# Substitutions in a nanobody against a Thermoprotei protein

The target is a metallo-beta-lactamase domain-containing protein from Thermoprotei.

Target sequence: MKIVKFVLSPLHTNCYVIYSNVEAMAIDPGWPQGVEAIVKFLDDLGLKLKFVVATHGHFDHVLGVAKLKELTDFTFLTHVADLPLIKEAHVLARKLFNVSTSEVPEPDSYVVEGSELSLAGVKLKVLETPGHTMGSITLVGEDVAFTGDTLFKGTIGRVDFPHSSSKAMVESLRKLANLPKNTTLYPGHGEHTRLDEELLRNYYLRKALKKL

Starting nanobody, numbered sequentially along the chain: QVQLVESGGGLVQAGDSLRLSCAASGRTFSKYDMGWFRQALGKEREFVAVINRQGGVTYYTDSVKGRFTISRDNAKNTVYLQMNSLKPEDTAVYYCARNRFPRSVKPDLEERYAYWGQGTQVTVSS

Backbone model:
């Protein structure tokens, strides 16, 4: 399994492209500008885009989906609890960044805790990790996890939105802490990191885990 | 009207493999998630596996993870259950089911399924 990062959006959202053999998936194609580079990358390598997964429904993780559907075919997946956020994503982007974008398409299917995504014999497992949003998910592969905006290098996701829950975040962080310690974390923003480093040095993660 | 017909059941030894098929009638097969359930003698029917309408997104009950594989072929209106490393505990009547809704949010709930096959018996001897 190979992982490539494209940084999209004014918020510097990490869009990950994951591929094995001739199948690929994209995680959080957050902005319409930049998805053409993703399609070119896929075409240059002869990859078929199978899935697009939103780790959560905030605008900077989903606004590229509509443009990407114009350019290529895929199955759009997310958790149903974030559908309201997805539906308002274009409105919020206009309000905050004065941009006009297409509405995000409705997801083709929903995922839940324990759902498995198959990519040319490679499997990713869905963990529900609510807190930042109530539909936040983490995708777990072999020695890797795509944590969206739940767990970052050196910090955790915000939980001060009306649609957030600090209590759910603590439970979700406890769930992530139970992953193998050598797991590489690929967050929605910033640099990738390791779970063992975050357990030792991430003040906010350590504080959340002590609040048992 | 949707009809589901399971096939491929039988008597096998522990450790053997078996492939179940479920042929669906009607034009709407590709619009719905498809599931497998099973019922052992004297027990309630239990969820086994589900696959999304496009294929590639799956969910399994814990006792079959790593051993069973659900798949579908929308061109043939067929869903499959490949059962490897069979155990005596897998002995049951296996039912194919179509989800009541085009998109399911609780895929393991029996109440979410509207159409059922008659079942096919799988017996695993030790």
């Amino acid at each position: 399994m190979k992982i490539v990062k494209f940084v999209l959006s004014p918020l510097h959202t990490n869009c990950y492209v994951i591929y094995s053999n001739v199948e690929a998936m994209a995680i959080d194609p957050g902005w319409p500008q930049g998805v053409e580079a993703i399609v070119k990358f896929l075409d240059d390598l002869g990859l078929k885009l199978k899935f697009v997964v939103a780790t959560h429904g905030h605008f900077d993780h989903v606004l590229g989906v509509a443009k990407l559907k114009e350019l290529t075919d895929f199955t759009f997946l997310t958790h149903v609890a974030d559908l309201p956020l997805i539906k308002e994503a274009h409105v919020l982007a206009r309000k905050l960044f004065n941009v006009s974008t297409s509405e995000v398409p409705e997801p083709d299917s929903y995922v839940v805790e324990g759902s498995e995504l198959s990519l040319a014999g490679v499997k990713l497992k869905v963990l529900e990790t609510p807190g930042h949003t109530m539909g936040s998910i983490t995708l777990v592969g072999e020695d890797v996890a795509f944590t969206g905006d739940t767990l970052f290098k050196g910090t955790i996701g915000r939980v001060d939105f009306p649609h957030s829950s600090s209590k759910a975040m603590v439970e979700s962080l406890r769930k992530l802490a139970n992953l193998p310690k050598n797991t590489t974390l690929y967050p929605g923003h910033g640099e990738h990191t390791r779970l063992d480093e975050e357990l030792l040095r991430n003040y906010y993660l350590r504080k959340a885990l002590k609040k048992l | 009207q949707v009809q589901l017909v399971e096939s491929g059941g039988g008597l096998v030894q522990a450790g053997d493999s078996l492939r179940l098929s479920c042929a669906a009638s009607g034009r709407t097969f590709s619009k719905y998630d498809m599931g497998w359930f099973r019922q052992a003698l004297g027990k309630e029917r239990e969820f086994v596996a589900v696959i999304n309408r496009q294929g590639g997104v799956t969910y399994y009950t814990d006792s079959v993870k790593g051993r069973f594989t659900i798949s579908r072929d929308n061109a043939k209106n067929t869903v499959y259950l490949q059962m490897n490393s069979l155990k005596p505990e897998d002995t049951a009547v296996y039912y194919c089911a179509r989800n009541r809704f085009p998109r399911s949010v609780k895929p393991d709930l029996e109440e979410r399924y509207a159409y059922w096959g008659q079942g096919t018996q799988v017996t695993v001897s030790s």

All structures here, and all verdicts on whether binding rises, falls or holds steady, are computed rather than measured.

## The CDR3 contact with target V112 and the CDR2 turn

Binder P107, in CDR3, rests against target V112. What happens when P107F puts an aromatic ring there?

Prediction: The mutant is predicted to bind worse than the starting design, which remains the running best. The model cannot place it reliably, so its contacts are unknown. Phenylalanine is hydrophobic like its valine partner, but it may be too large, or the loop may need proline's restricted backbone.

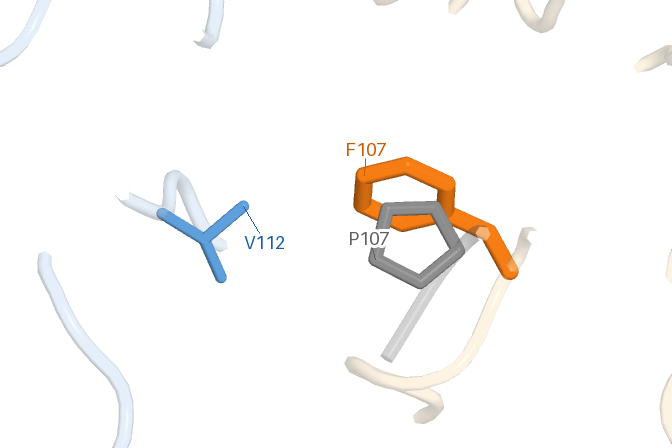
P107F beside target V112, with the old side chain in gray, the new one in orange and target residues in blue. Throughout, dashed lines are the polar contacts of just the one model drawn; a bond that most other predictions lack is treated as absent in the text.

Isoleucine is a smaller, aliphatic partner for a valine. How does P107I fare at the same contact with target V112?

Prediction: This is a large predicted loss, again without a dependable structure. Since both hydrophobic replacements fall short, a greasy side chain is probably not all that proline supplies.

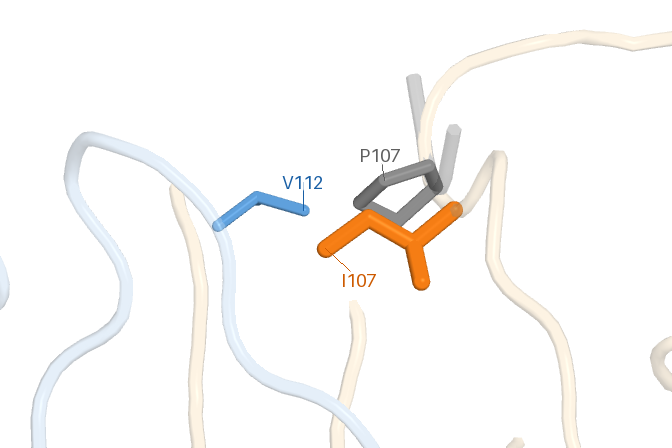
The binder substitution P107I next to target V112.

Binder G55, in CDR2, only grazes target F51. What does G55Y do?

Prediction: The mutant is much less likely to bind, by the model, and its placement is uncertain. Glycine can adopt backbone angles that strain other residues, so tyrosine may distort the turn or simply lack room.

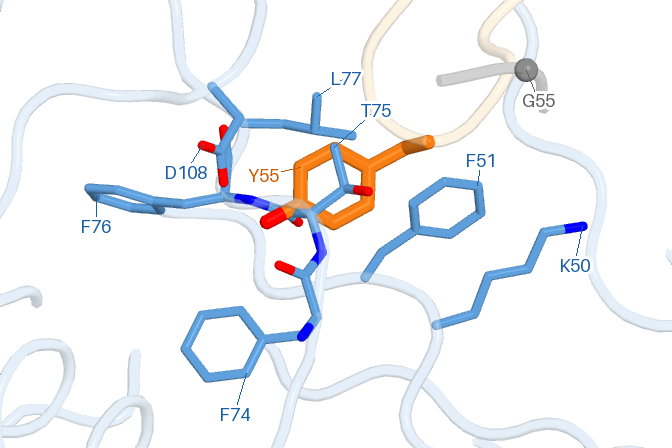
G55Y overlaid on the earlier design's pose, with target residues including K50, F51, T75 and L77.

Back in CDR3, P107D sets a short acidic side chain where the binder's proline meets target V112. How does it compare with the running best?

Prediction: It is expected to hurt badly, and no trustworthy complex emerges. A carboxylate is costly to strip of water, and valine offers no hydrogen bond from its side chain in return. Proline's hold on the backbone is also gone.

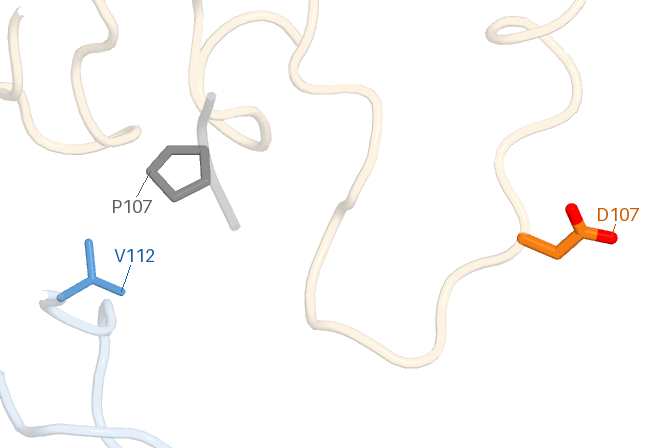
P107D laid onto the earlier design's pose, near target V112.

Glutamate carries the same charge on a longer arm. What follows from P107E, opposite target V112?

Prediction: Another large predicted loss follows, with the binding geometry unresolved. Aromatic, aliphatic and acidic replacements all lose here, which suggests that the common cause is removing proline's ring and the loop shape it supports.

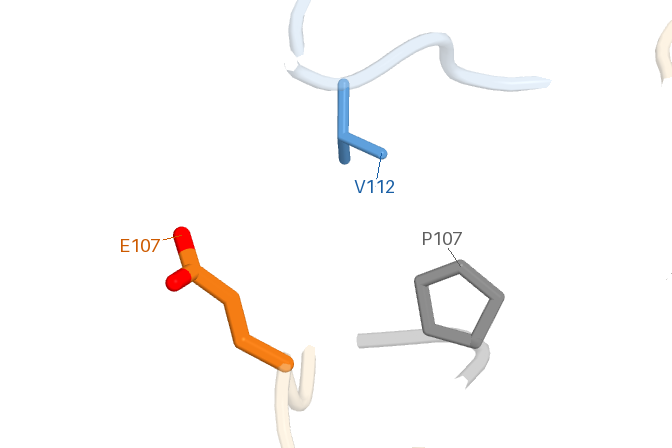
P107E and target V112, shown on the earlier design's pose.

## Along CDR2

The backbone of binder G56 forms a hydrogen bond with the backbone of target S118. What is the effect of G56R?

Prediction: The mutant is predicted to bind far worse, and there is no reliable structure to inspect. Arginine has the backbone groups to make the same bond, but its side chain may crowd the site or disfavor the conformation that aligns them.

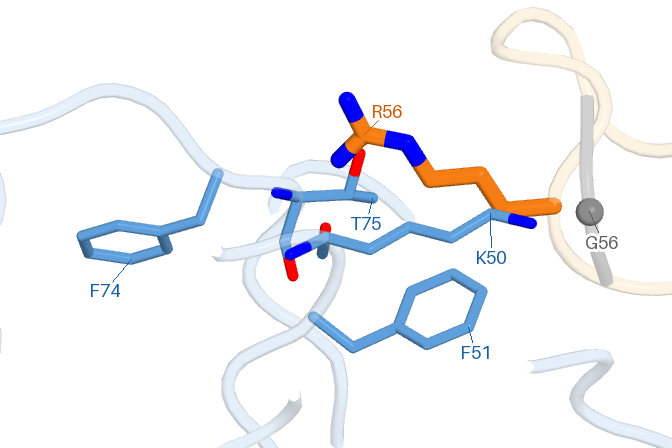
G56R superimposed on the earlier design's pose, with target K50, F51, F74 and T75.

Binder V57 nestles against the hydrophobic target residues F51 and L77. V57I adds a single methylene group. Does it matter?

Prediction: Yes, it brings a large predicted loss. The model settles on no convincing arrangement, so contacts cannot supply the reason. Because the chemistry hardly changes, a tight limit on size is a reasonable guess.

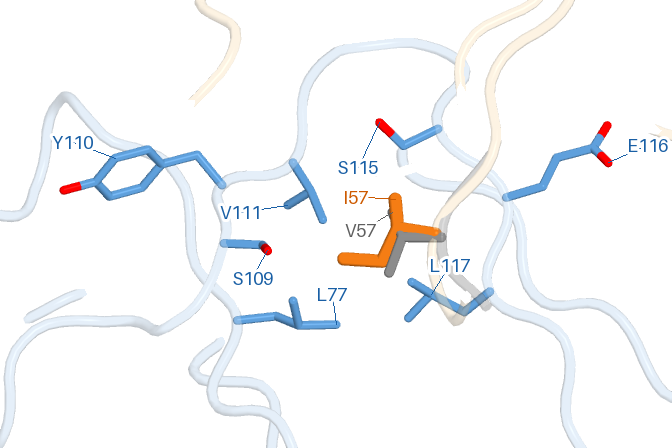
V57I on the earlier design's pose, among target residues including L77, V111 and L117.

Binder T58 pairs with target E116 through a hydrogen bond between their backbones. How does T58Y turn out?

Prediction: By the model, binding becomes much less likely, and the mutant has no well-defined position on the target. Pairing backbones requires a close approach, which a bulky ring might disturb.

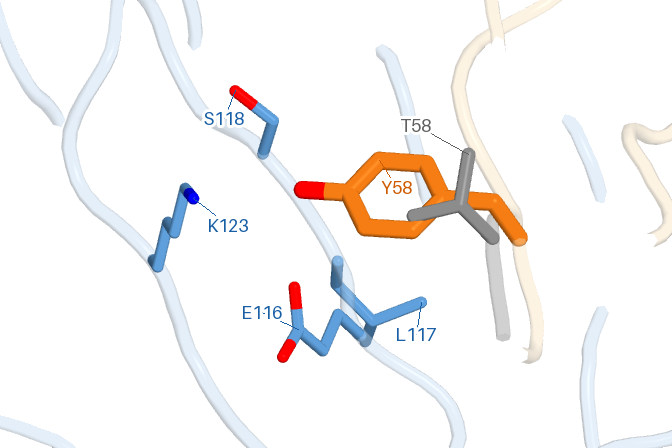
T58Y with target E116, L117, S118 and K123.

Binder Y59 lies against target G114. What does exchanging the ring for an acid, Y59D, do?

Prediction: The substitution is expected to hurt greatly, and its contacts cannot be read with confidence. Aspartate probably offers too little nonpolar surface to cover the glycine, and it would bring negative charge toward target E113.

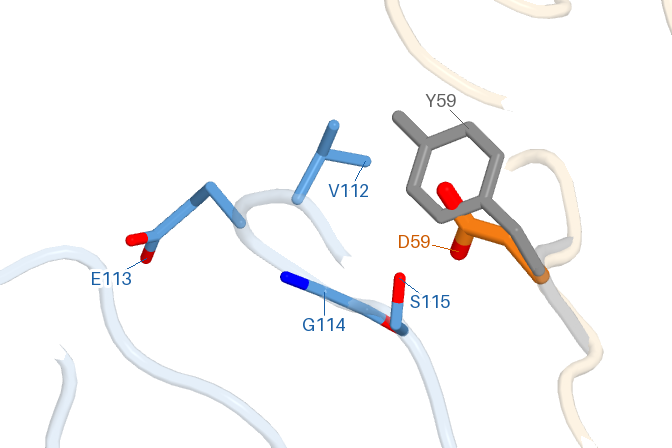
Y59D placed on the earlier design's pose, beside target V112, E113, G114 and S115.

Binder N52 makes a hydrogen bond to target S109. N52S keeps a polar group but shortens the side chain. What is the result?

Prediction: The result is a large predicted loss, with no secure placement of the binder. Serine can form hydrogen bonds, but they depend on distance and direction, and its hydroxyl may not reach as far as the amide.

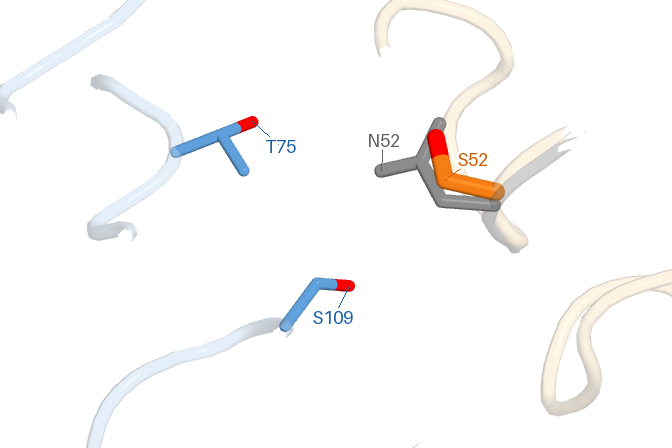
N52S near target T75 and S109.

Binder Q54 leans on target T75 and also hydrogen-bonds to target S109. How does Q54H compare?

Prediction: This mutant is predicted to bind much worse, so the starting design is still the running best. The modelled complex is too uncertain to interpret. Histidine's rigid ring may be unable to serve both partners as flexible glutamine does.

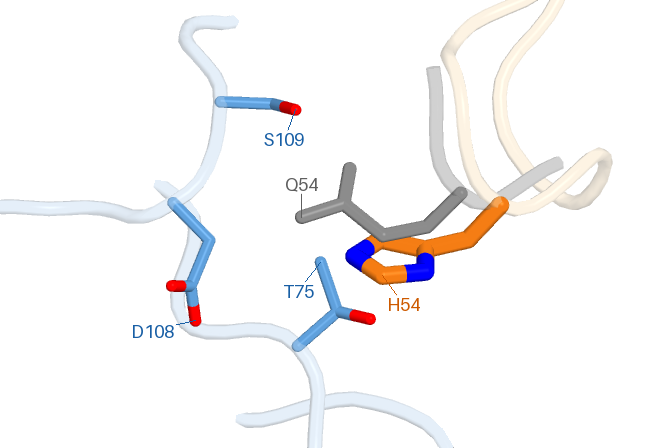
Q54H with target T75, D108 and S109.

Y59L replaces the binder tyrosine that covers target G114 with a branched aliphatic side chain. What happens?

Prediction: This is a large predicted gain, and the mutant becomes the running best, so Y59L is carried forward. L59 sits against target G114 just as tyrosine did, so the partner alone does not explain the gain. Taken with Y59D, it suggests that the position needs nonpolar surface and that leucine fits more comfortably than a long phenolic side chain.

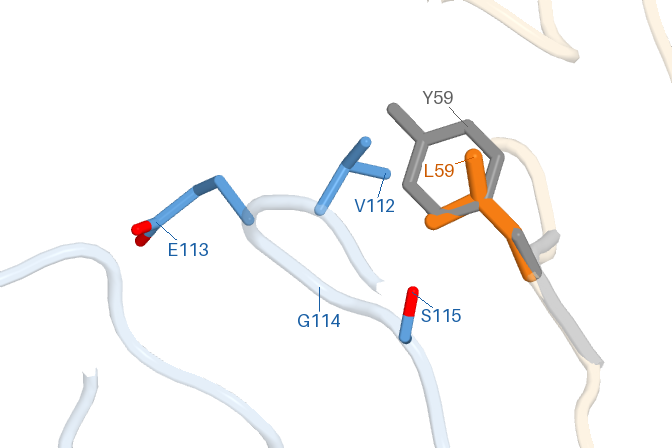
Y59L alongside target V112, E113, G114 and S115.

With L59 in place, binder T58 still bonds through its backbone to target E116. What does T58L do?

Prediction: It is expected to hurt severely relative to the running best. L58 retains the backbone hydrogen bond, so that contact does not account for the loss. As with tyrosine, a larger side chain may be hard to accommodate, even though leucine suits the position next door.

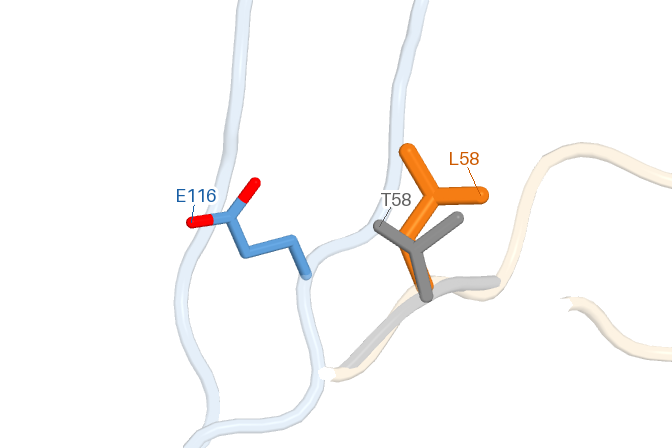
T58L next to target E116.

N52L swaps the binder amide that bonds to target S109 for a nonpolar group of similar size. How does it fare?

Prediction: The mutant is far less likely to bind, by the model. L52 makes no hydrogen bond and only brushes target L77, S109 and Y110. Binder R53 gains packing against target D108, but binder Q54 loses its bond to target S109, binder V57 parts from target L77, and binder Y60 no longer rests on target E116. Together with N52S, this suggests that asparagine's combination of reach and polarity helps seat the whole loop.

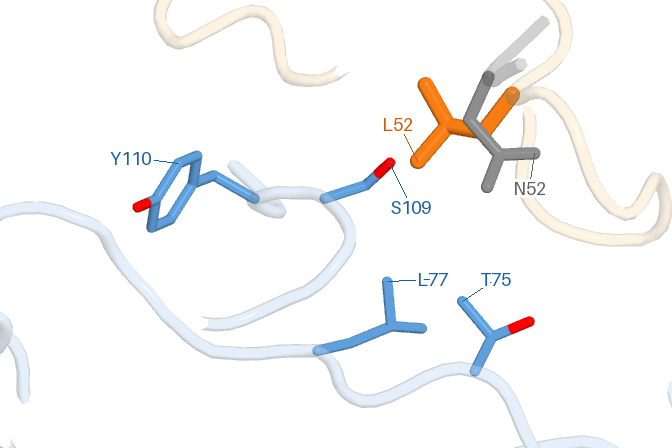
N52L among target T75, L77, S109 and Y110.

## The CDR3 periphery and the backbone pairing with target E116

Binder P102, in CDR3, has no consistent contact with the target. What is the effect of P102L?

Prediction: The mutant is predicted to bind worse. L102 likewise finds no lasting partner, and binder L59 picks up a contact with target V112, so the contacts leave the loss unexplained. Proline may help orient neighboring binder R103, which forms a salt bridge with target E106.

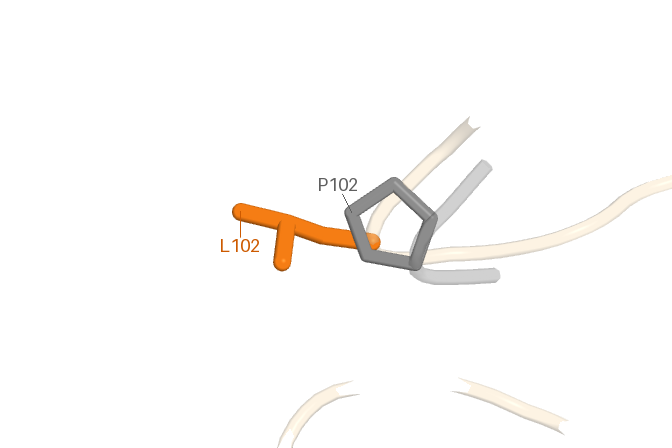
P102L in the binder, with no target residue near enough to draw.

T58D places an acid on the binder residue whose backbone pairs with target E116. How does it compare with the running best?

Prediction: It is a predicted loss, though a milder one than T58L. The backbone bond survives, but binder P107 loses its contact with target V112. Repulsion between the new aspartate and target E116 may shift the binder enough to be felt in CDR3.

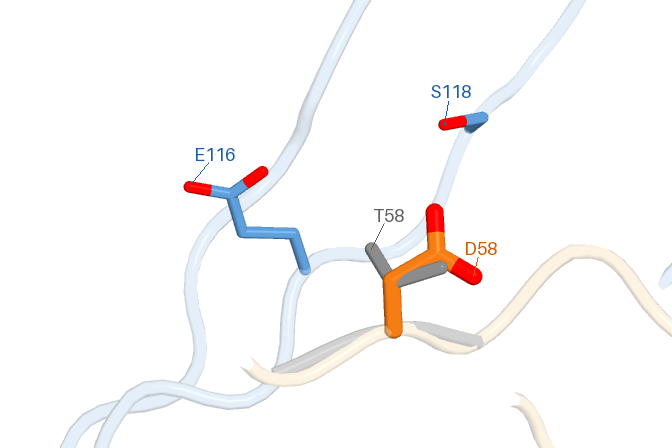
T58D beside target E116 and S118.

Binder R112, in CDR3, has no consistent contact with the target. What does reversing its charge with R112E do?

Prediction: The substitution is expected to help, and it joins Y59L in the running best. Binder E112 makes no lasting contact either, so no direct interaction explains the gain. Longer-range electrostatics or a change in the loop's preferred shape could be responsible, but both are conjecture.

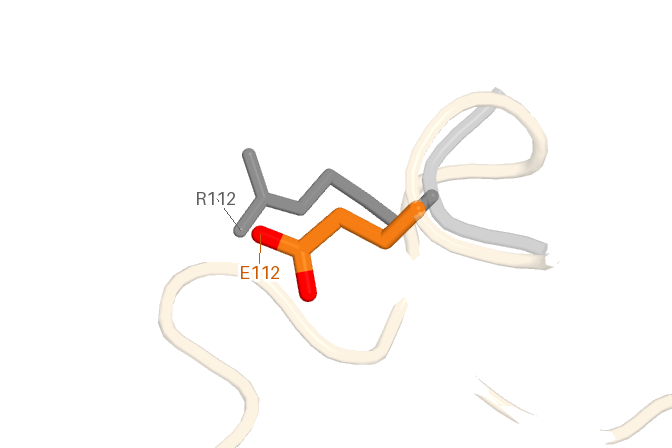
R112E in the binder, with no target residue close enough to be shown.

T58A trims binder T58, the backbone partner of target E116, to a methyl side chain. What follows?

Prediction: Predicted binding is about unchanged, and the running best keeps T58. A58 preserves the backbone hydrogen bond. Threonine's hydroxyl and branching therefore seem dispensable, while the losses with tyrosine, leucine and aspartate point to a need for something small and uncharged.

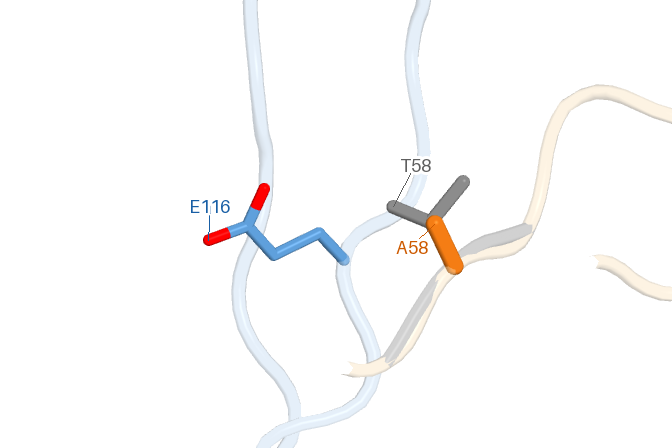
T58A next to target E116.

## What the target wants from a binder

The best design overall carries Y59L and R112E. It is predicted to bind far better than the starting nanobody, and the model is moderately confident of its interface.

Final sequence: QVQLVESGGGLVQAGDSLRLSCAASGRTFSKYDMGWFRQALGKEREFVAVINRQGGVTLYTDSVKGRFTISRDNAKNTVYLQMNSLKPEDTAVYYCARNRFPRSVKPDLEEEYAYWGQGTQVTVSS

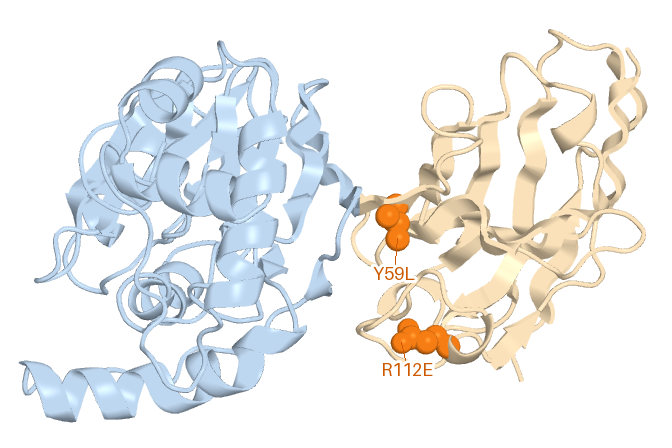
The whole final complex, with the target in pale blue, the binder in pale orange and the side chains changed by Y59L and R112E as orange spheres.

The predictions favor a CDR2 that runs close along the target, with binder G56 and T58 pairing with the backbones of target S118 and E116. They support keeping glycine at binder positions 55 and 56, although only one bulky replacement is tested at each, and using threonine or alanine at 58. For nonpolar packing, they prefer valine at 57, against target F51, L77 and L117, and leucine at 59, against target G114. For hydrogen bonds to target S109, they prefer the amides of binder N52 and Q54.

In CDR3, the predictions favor proline at binder position 107, against target V112, along with proline at 102 and glutamate at 112, both outside steady contact. Binder R103 forms a salt bridge with target E106, binder V105 rests on target V80 and Y110, and in CDR2 binder R53 pairs with target D108. No mutant tests these three, so their importance is inferred from the modelled structure alone.

The changes to avoid, by the model, are added bulk at binder positions 55 through 58, acids at 58, 59 or 107, replacement of the amides at 52 and 54, and removal of either CDR3 proline.